# Fitting a nanobody to a BlaI/MecI/CopY family regulator

The surface this nanobody covers is part helix and part strand, with arginines and acidic side chains set among hydrophobic ones. It belongs to a BlaI/MecI/CopY family transcriptional regulator from an unclassified Acutalibacter.

Target sequence: MQEYLLSKAEEKVMIFLWEQDRPLSVLEMLEAWENVGGKSWTDNYMRAIVRSLEDKGALEFHDLDHRGSRYARRFRPTFSKREYFTYLAKRSGVKVSEMVEVEAVAMAQKGDREGMQALIHELEAIIEEYRTRGEDAR

Starting nanobody (VHH) sequence: ELQLVESGGGLVQAGGSLTVSCAASGRSLKKAVMGWSRQAPGKERELVAVINHRGSTLYADTVKGRFTISRDNAKNTLYLQMNSLKPEDTAMYYCAAEDQGSTDLGYWGQGTQVTVSG

Modelled complex:
Amino acid sequence: MQEYLLSKAEEKVMIFLWEQDRPLSVLEMLEAWENVGGKSWTDNYMRAIVRSLEDKGALEFHDLDHRGSRYARRFRPTFSKREYFTYLAKRSGVKVSEMVEVEAVAMAQKGDREGMQALIHELEAIIEEYRTRGEDAR
Amino acid sequence: ELQLVESGGGLVQAGGSLTVSCAASGRSLKKAVMGWSRQAPGKERELVAVINHRGSTLYADTVKGRFTISRDNAKNTLYLQMNSLKPEDTAMYYCAAEDQGSTDLGYWGQGTQVTVSG
């Protein structure tokens, strides 16, 4: 995975695209962006963001939407939301365990016992799955 | 004003090879996405290949493994190397370029005819 320094606008677009879970052209992005309460961005502004993301390798074109005599390129993320934010945490020196601890402390301060139990169950399931994989990879 | 001029088309026997080229003038296309489309008589225009400004390529399934798109930014020229040609590759081949500031392939050349016999 390449190193990515995303602007705030670029990050918003990437998060939006991960939620759409399909390749989109800029026109389709603008239509869907307005439907989810996003700001009314101009076509030119969205195209500049998409171009910058393509230059960075964060988006890749996937196929075409044929529009008369024009071919609109559809784009998809080259990495997942989880991959991106995990990468940022690691690059910044923040361990995943530290992020879990911050969440656990917040839950404890709120008295959120159900949230704490859910977190523990999620972590146990992950540990169990990957402990087995580590033993098999030997 | 951007102009795209295709050349290199002609008559080729099935199984043969041919390279078509597209010379661009009036604007540097170093940072533009470029591509090739084709249109056979009575059929809709179809995408053949696209190359972005970083060199990443996309090919139609019908030409994968046989065609190679490339660009020479110093000459402002796009190429399509076509190998293992089949009669169904017979078509007018069009160069396409990205509109300035757009993500669409909106500029087209006049085309060059490729005819595959046999």

All structures here are predicted, and every binding outcome is computed from them rather than measured. Each variant is compared with the parent, the best design up to that point. Numbering runs sequentially along each chain, without an antibody scheme, and mutations are always in the binder.

## 1. Glu98Gln

What follows when Glu98Gln removes a negative charge from CDR3?

Predicted binding is reduced, so the parent stays. Glu98 forms salt bridges with target Arg51 and Arg73, whereas the variant cannot be placed reliably on the target. Since glutamine is nearly the same size, the charge is probably what matters.

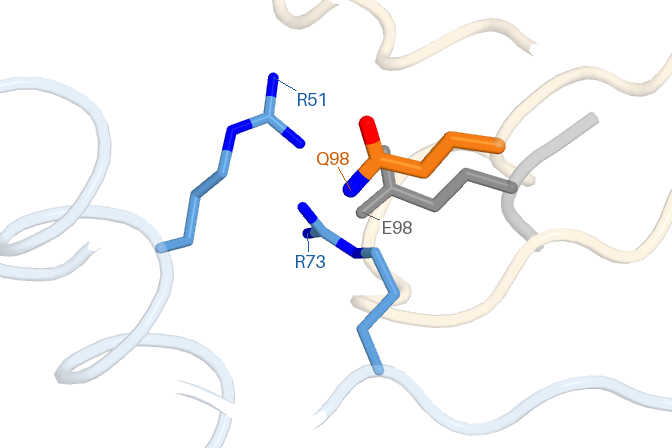
Glu98Gln beside target Arg51 and Arg73, with the old side chain gray, the new one orange and target residues blue. These views use one predicted model apiece and draw its polar contacts as dashes; only those that persist from model to model count as bonds in the text.

## 2. Asp104Ile

How does the hydrophobic CDR3 mutation Asp104Ile fare?

Predicted binding is essentially unchanged, and the mutation is not kept. Asp104 makes salt bridges with target Arg47 and Arg70, while isoleucine retains only the packing against Ala72. Binder Asp99 also loses its bridge to Arg70. These charge pairs may offer little net benefit, perhaps because forming them displaces water.

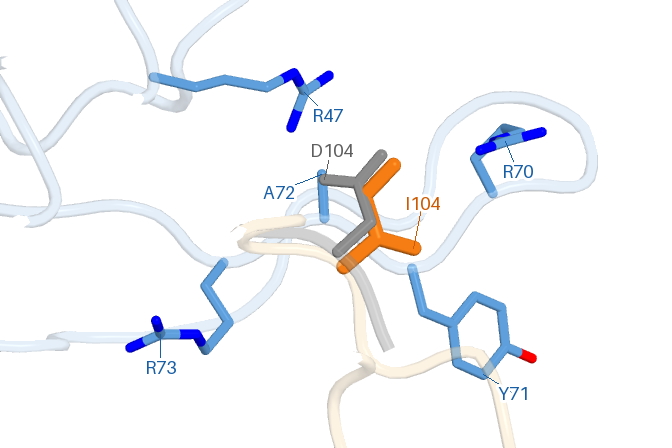
Asp104Ile with target Arg47, Arg70 and Ala72.

## 3. Val33Leu/Thr103Phe/Asp104Glu

What comes of enlarging side chains in CDR1 and CDR3 with Val33Leu/Thr103Phe/Asp104Glu?

The combination is computed to be favorable and becomes the parent. Leu33 keeps valine's contact with target Arg73 and also reaches Phe61. Thr103 lies against target Val26 and Phe75; phenylalanine gives up its hydrogen bond to Arg47 but extends the packing to Arg47, Val50, Arg51 and Arg73. Glu104 keeps the salt bridge to target Arg70 and drops the one to Arg47.

Elsewhere, binder Lys31 gains a bridge to target Asp55, while binder Asn52 and His53 lose hydrogen bonds. Fuller packing plausibly contributes, but this variant cannot apportion the credit.

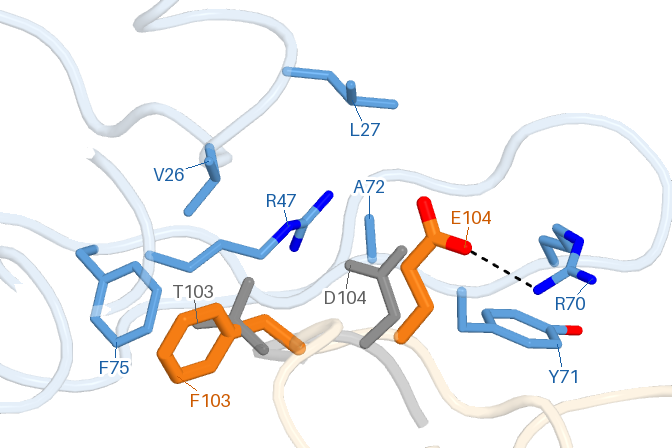
Thr103Phe/Asp104Glu among target Val26, Arg47, Arg70, Ala72 and Phe75.

## 4. Val50Lys

What does Val50Lys in CDR2 do?

It causes a large predicted loss and is discarded. Binder Val50 rests on target Phe61 and Leu64, and with lysine no dependable binding arrangement emerges. Burying a long, charged side chain against these hydrophobic residues is likely to be costly.

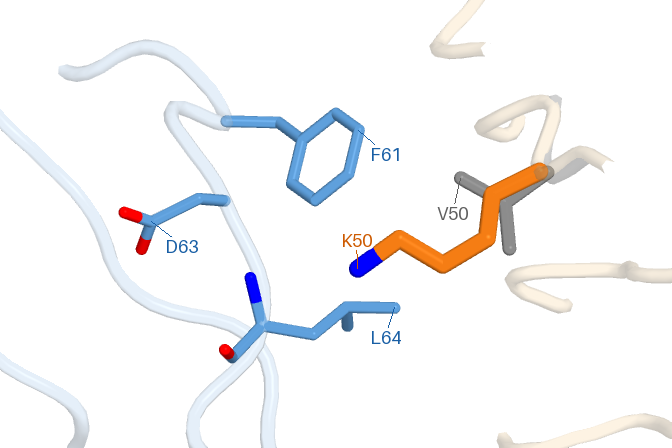
Val50Lys laid onto the parent's pose, near target Phe61, Asp63 and Leu64.

## 5. Leu58Ile/Phe103His

How does Leu58Ile/Phe103His, spanning CDR2 and CDR3, compare with the parent?

Predicted affinity is about level, so the parent stands. Ile58 keeps leucine's contact with target Phe61 but not Asp63. His103 covers the same residues as phenylalanine and adds hydrogen bonds to target Arg73 and the Arg47 backbone. Target Asp55 meanwhile trades its bridge with binder Lys31 for a hydrogen bond with His53. Either flat ring seems to fit position 103.

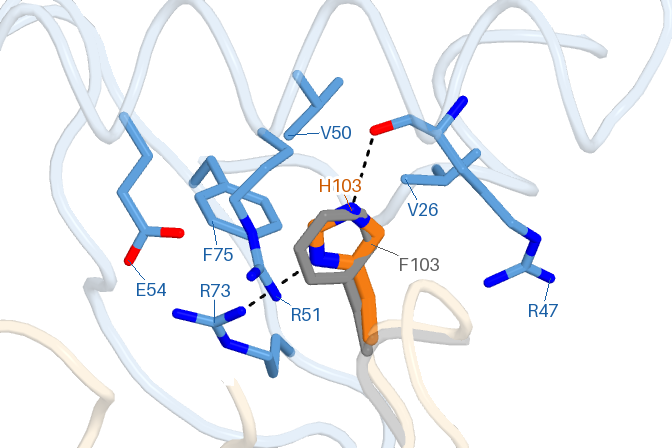
Phe103His amid target Val26, Arg47, Val50, Arg51, Arg73 and Phe75.

## 6. Val50Leu/Asn52Tyr/Leu58Lys

What happens when Val50Leu/Asn52Tyr/Leu58Lys reshapes CDR2?

The variant is disfavored by the calculation and dropped. In the parent, Val50 and Leu58 sit against target Phe61, which Asn52 only grazes. The variant's placement is too uncertain to reveal new contacts. Extra bulk or charge around that ring could be responsible, but no single mutation can be blamed.

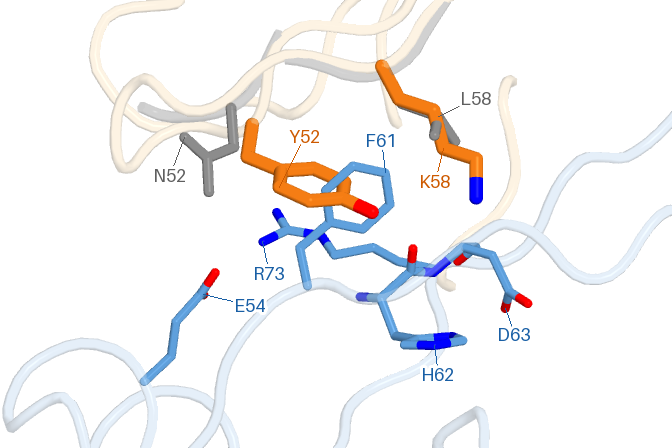
Asn52Tyr/Leu58Lys overlaid on the parent's pose, with target Glu54, Phe61, Asp63 and Arg73.

## 7. Asn52Arg/Phe103Val

What is the effect of Asn52Arg/Phe103Val?

Predicted affinity decreases sharply, and neither mutation is kept. The calculation finds no convincing way to seat this variant. Valine probably cannot span the target surface that Phe103 covers around Val26, Val50 and Phe75. Arginine at 52 might also be repelled by target Arg73, which the parent's asparagine brushes. Either could explain the loss.

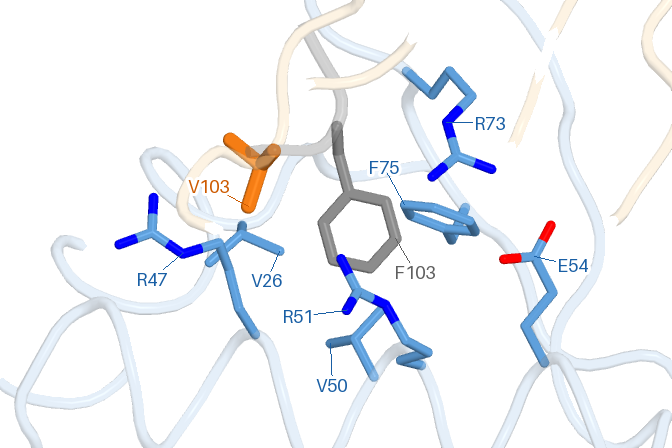
Phe103Val with target Val26, Val50, Arg73 and Phe75.

## 8. His53Asn

Where does His53Asn, in CDR2, leave the design?

It brings a predicted gain and is carried forward. His53 leans on target Glu54, whereas the smaller asparagine only skims Glu54 and Arg73. The contacts do not explain the improvement.

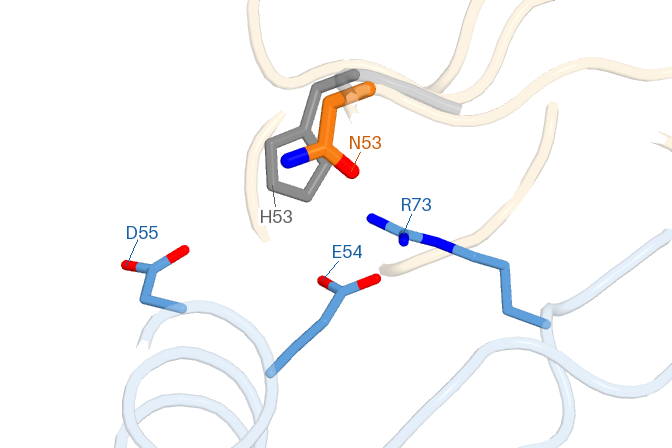
His53Asn near target Glu54, Asp55 and Arg73.

## 9. Lys31Arg/Gly101Asp

How does the calculation treat Lys31Arg/Gly101Asp, in CDR1 and CDR3?

It finds little difference, and the parent is retained. Arg31 preserves lysine's salt bridge to target Asp55, adding packing on Arg51 and a backbone hydrogen bond to Arg73. Replacing a loosely contacting glycine, Asp101 bonds through its backbone to target Arg47, but binder Ser102 loses its own such bond. Added contacts need not raise predicted affinity.

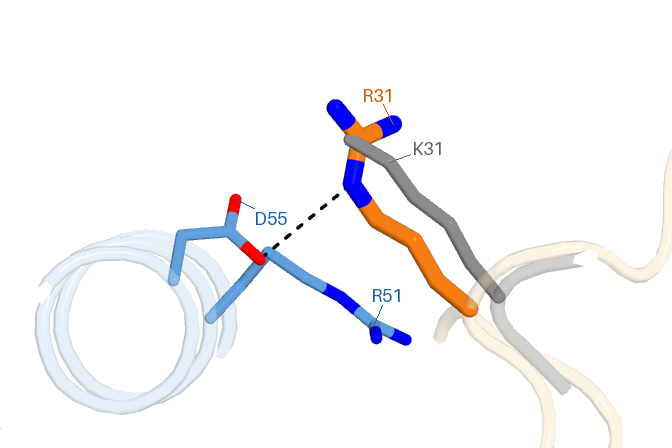
Lys31Arg beside target Arg51 and Asp55.

## 10. Gly101His/Glu104Asp

What results from Gly101His/Glu104Asp in CDR3?

The pair is computed to be unfavorable and is set aside. His101 gains a backbone hydrogen bond to target Arg47, and Asp104 still reaches Arg70 and Ala72. Binder Leu33, however, loses contact with target Phe61. That loss or the shorter acid may matter, but this variant does not separate the two mutations.

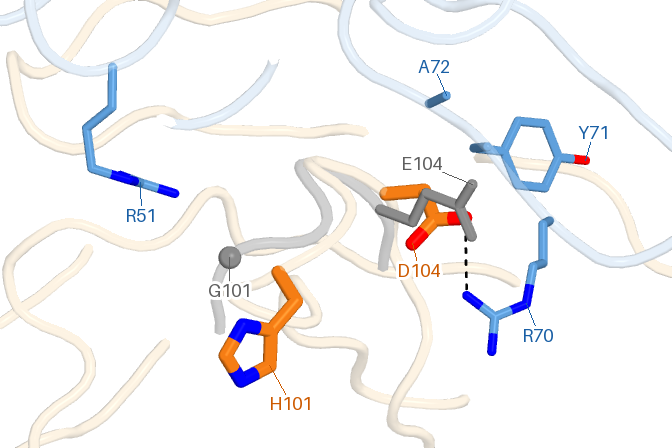
Gly101His/Glu104Asp with target Arg51, Arg70, Tyr71 and Ala72.

## 11. Leu29Ile/Ala32Leu/Gly106Ala

What does Leu29Ile/Ala32Leu/Gly106Ala do to the design?

Predicted binding stays about the same, and the parent remains. None of these CDR1 and CDR3 positions touches the target consistently, before or after. Indirect shifts, including loss of the bridge between binder Lys31 and target Asp55, have no clear net effect.

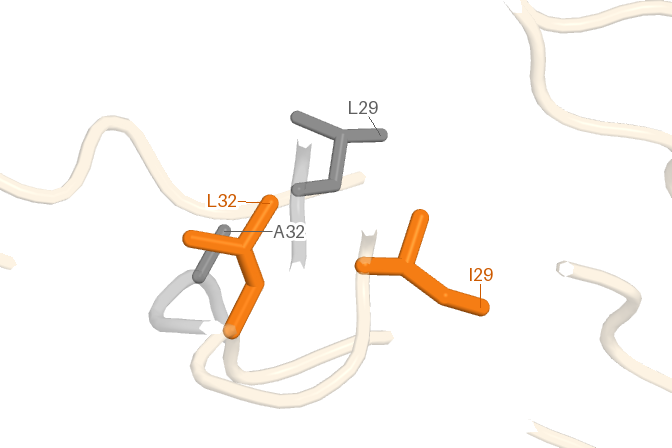
Leu29Ile/Ala32Leu, with no target residue close enough to draw.

## 12. Glu104Asp

How does Glu104Asp behave on its own?

Predicted affinity decreases, so glutamate stays. Both acids form a salt bridge with target Arg70, but here aspartate loses the packing against Ala72. This mutation could account for variant 10, although the Ala72 contact survives there. Glutamate's extra methylene may therefore help by allowing a better overall geometry.

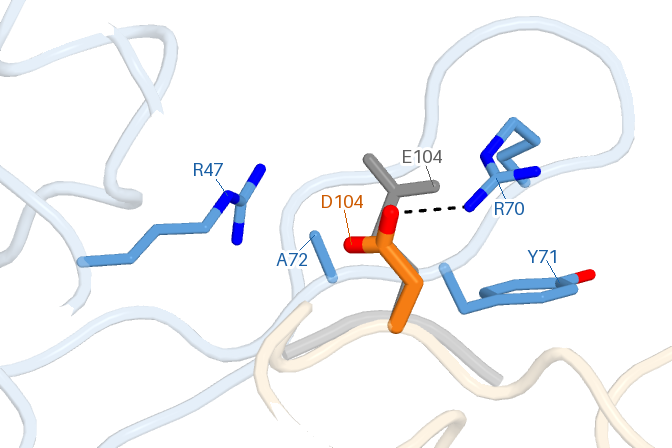
Glu104Asp near target Arg47, Arg70, Tyr71 and Ala72.

## 13. Asn52Asp/Gln100Arg

What happens when Asn52Asp/Gln100Arg adds an acid to CDR2 and a base to CDR3?

The predicted gain is large, and this variant becomes the parent. Gln100 has no lasting contact, but Arg100 forms salt bridges with target Glu54 and Asp55, despite lying near the like charge of Arg73. Asp52 rests on target Phe61 as asparagine does.

Nearby, binder Asn53 gains hydrogen bonds to target Glu54 and Arg73, and binder Arg54 gains a bridge to Glu54. This polar network may underlie the gain, though neither mutation is tested alone.

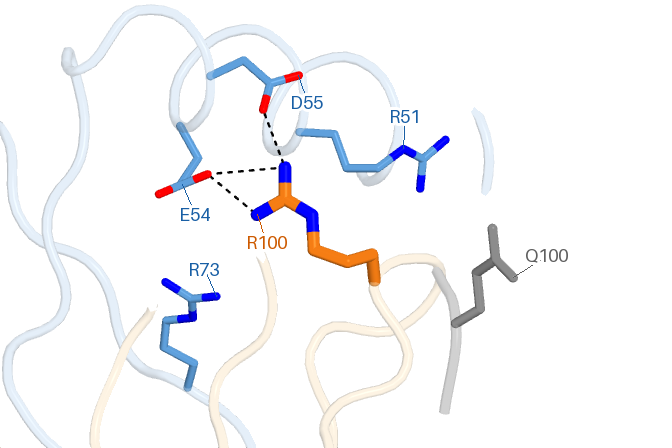
Gln100Arg among target Arg51, Glu54, Asp55 and Arg73.

## 14. Lys31Arg/Arg100Pro/Gly101Thr

How does Lys31Arg/Arg100Pro/Gly101Thr compare?

Predicted binding is roughly unchanged, and the parent is kept. Pro100 gives up the bridges to target Glu54 and Asp55 and merely brushes Arg51. Arg31 adds packing on target Arg51, despite their like charges, and a backbone hydrogen bond to Arg73, while the Thr101 backbone bonds to target Arg47. Either these contacts compensate, or Arg100 contributes less than its bridges suggest and Asp52 more.

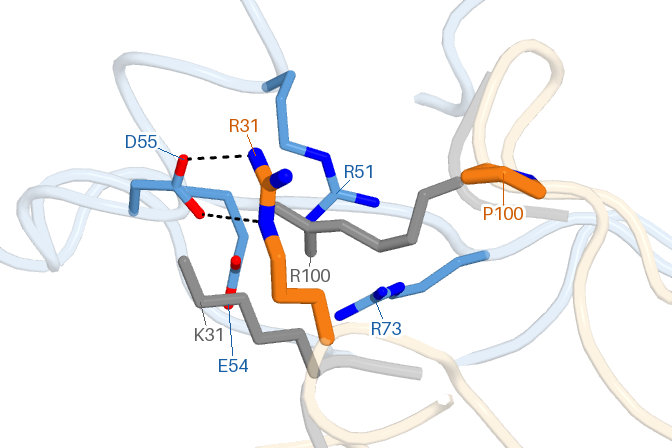
Lys31Arg/Arg100Pro with target Arg51, Glu54, Asp55 and Arg73.

## 15. Met34Leu

What is the outcome of Met34Leu in CDR1?

It is computed to be about neutral and is not adopted. Neither side chain makes sustained contact with the target, so this hydrophobic exchange probably leaves the interface undisturbed.

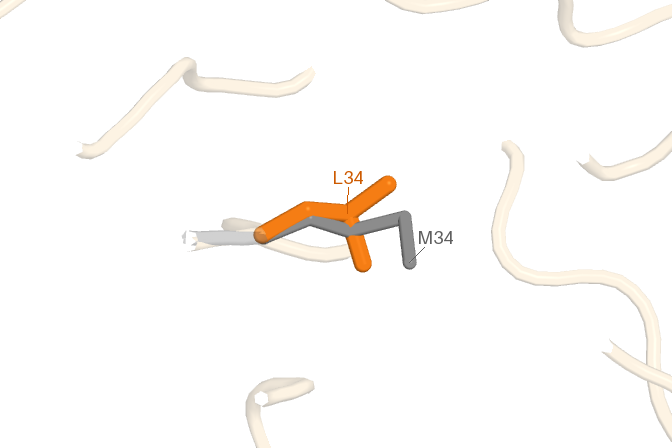
Met34Leu, with no target residue near enough to show.

## 16. Glu104Gly/Leu105Phe

What follows from Glu104Gly/Leu105Phe in CDR3?

The result is a predicted loss, and the parent stands. Phe105 reproduces leucine's packing and backbone hydrogen bond with target Tyr71. Gly104 loses the bridge to target Arg70 and scarcely reaches Ala72. Removing glutamate is the likelier cause, given variant 12, though phenylalanine may contribute.

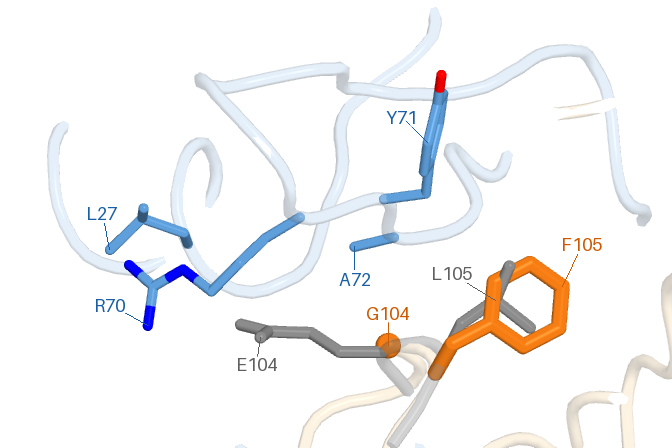
Glu104Gly/Leu105Phe beside target Leu27, Arg70, Tyr71 and Ala72.

## 17. Leu33Ala

How does the design respond to Leu33Ala in CDR1?

Predicted binding is greatly reduced, so leucine stays. Alanine still touches target Arg73 but no longer reaches Phe61. Binder Val50 also parts from target Leu64, and binder Asn53 loses its hydrogen bonds to Glu54 and Arg73. Leucine appears both to cover Phe61 and to keep CDR2 seated.

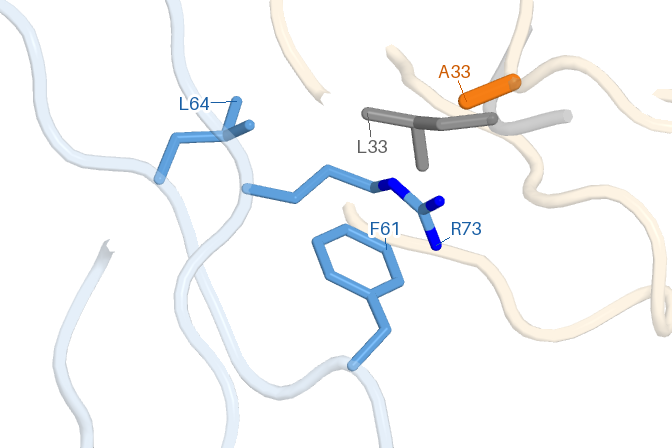
Leu33Ala with target Phe61, Leu64 and Arg73.

## 18. Lys31Arg

What does Lys31Arg do alone?

Predicted affinity hardly moves, and lysine is retained. Both residues form a salt bridge with target Asp55. Arg31 adds a backbone hydrogen bond to target Arg73 but brings its charge near Arg51, and these effects may cancel.

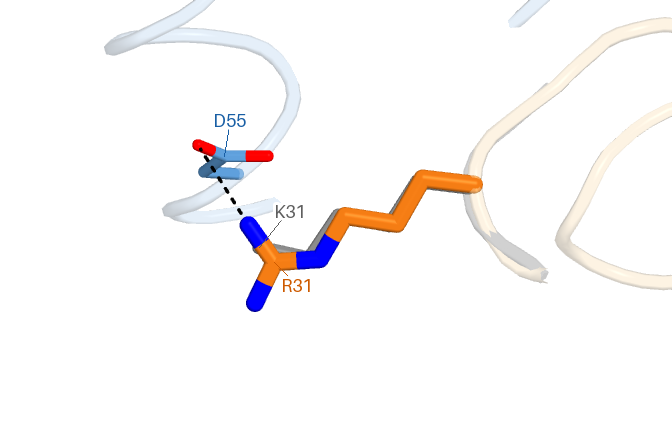
Lys31Arg beside target Asp55.

## The resulting design

Variant 13 is the best overall, carrying Val33Leu/Asn52Asp/His53Asn/Gln100Arg/Thr103Phe/Asp104Glu. Its predicted binding is far better than that of the starting nanobody, and its interface is modelled with moderate confidence.

Final sequence: ELQLVESGGGLVQAGGSLTVSCAASGRSLKKALMGWSRQAPGKERELVAVIDNRGSTLYADTVKGRFTISRDNAKNTLYLQMNSLKPEDTAMYYCAAEDRGSFELGYWGQGTQVTVSG

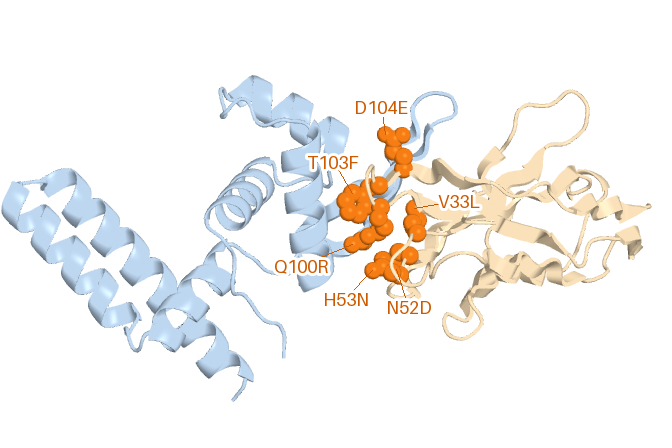
The final complex, with the target pale blue, the binder pale orange and side chains that differ from the start as orange spheres.

## What this target wants from a binder

The predictions favor hydrophobic cover for target Phe61 and Leu64, supplied by binder Leu33, Val50 and Leu58. They also favor a ring at binder position 103, phenylalanine or apparently histidine, against target Val26, Val50, Arg51 and Phe75. The backbones of binder residues 103 and 105 pair with those of target Arg73 and Tyr71.

Around this packing, the calculation prefers binder Glu98 facing target Arg73, Glu104 facing target Arg70, and asparagine over histidine at 53. Binder Asp52 and Arg100 are strongly favored as a pair, although Arg100 can be replaced when positions 31 and 101 also change.

The predictions argue against alanine at binder position 33, lysine at 50, glutamine at 98 and shortening Glu104. Bulky residues at 52 and valine at 103 are suspect, but appear only in combinations. Exchanging lysine for arginine at 31, or altering the noncontacting positions 29, 32, 34 and 106 as tried here, offers no clear predicted gain.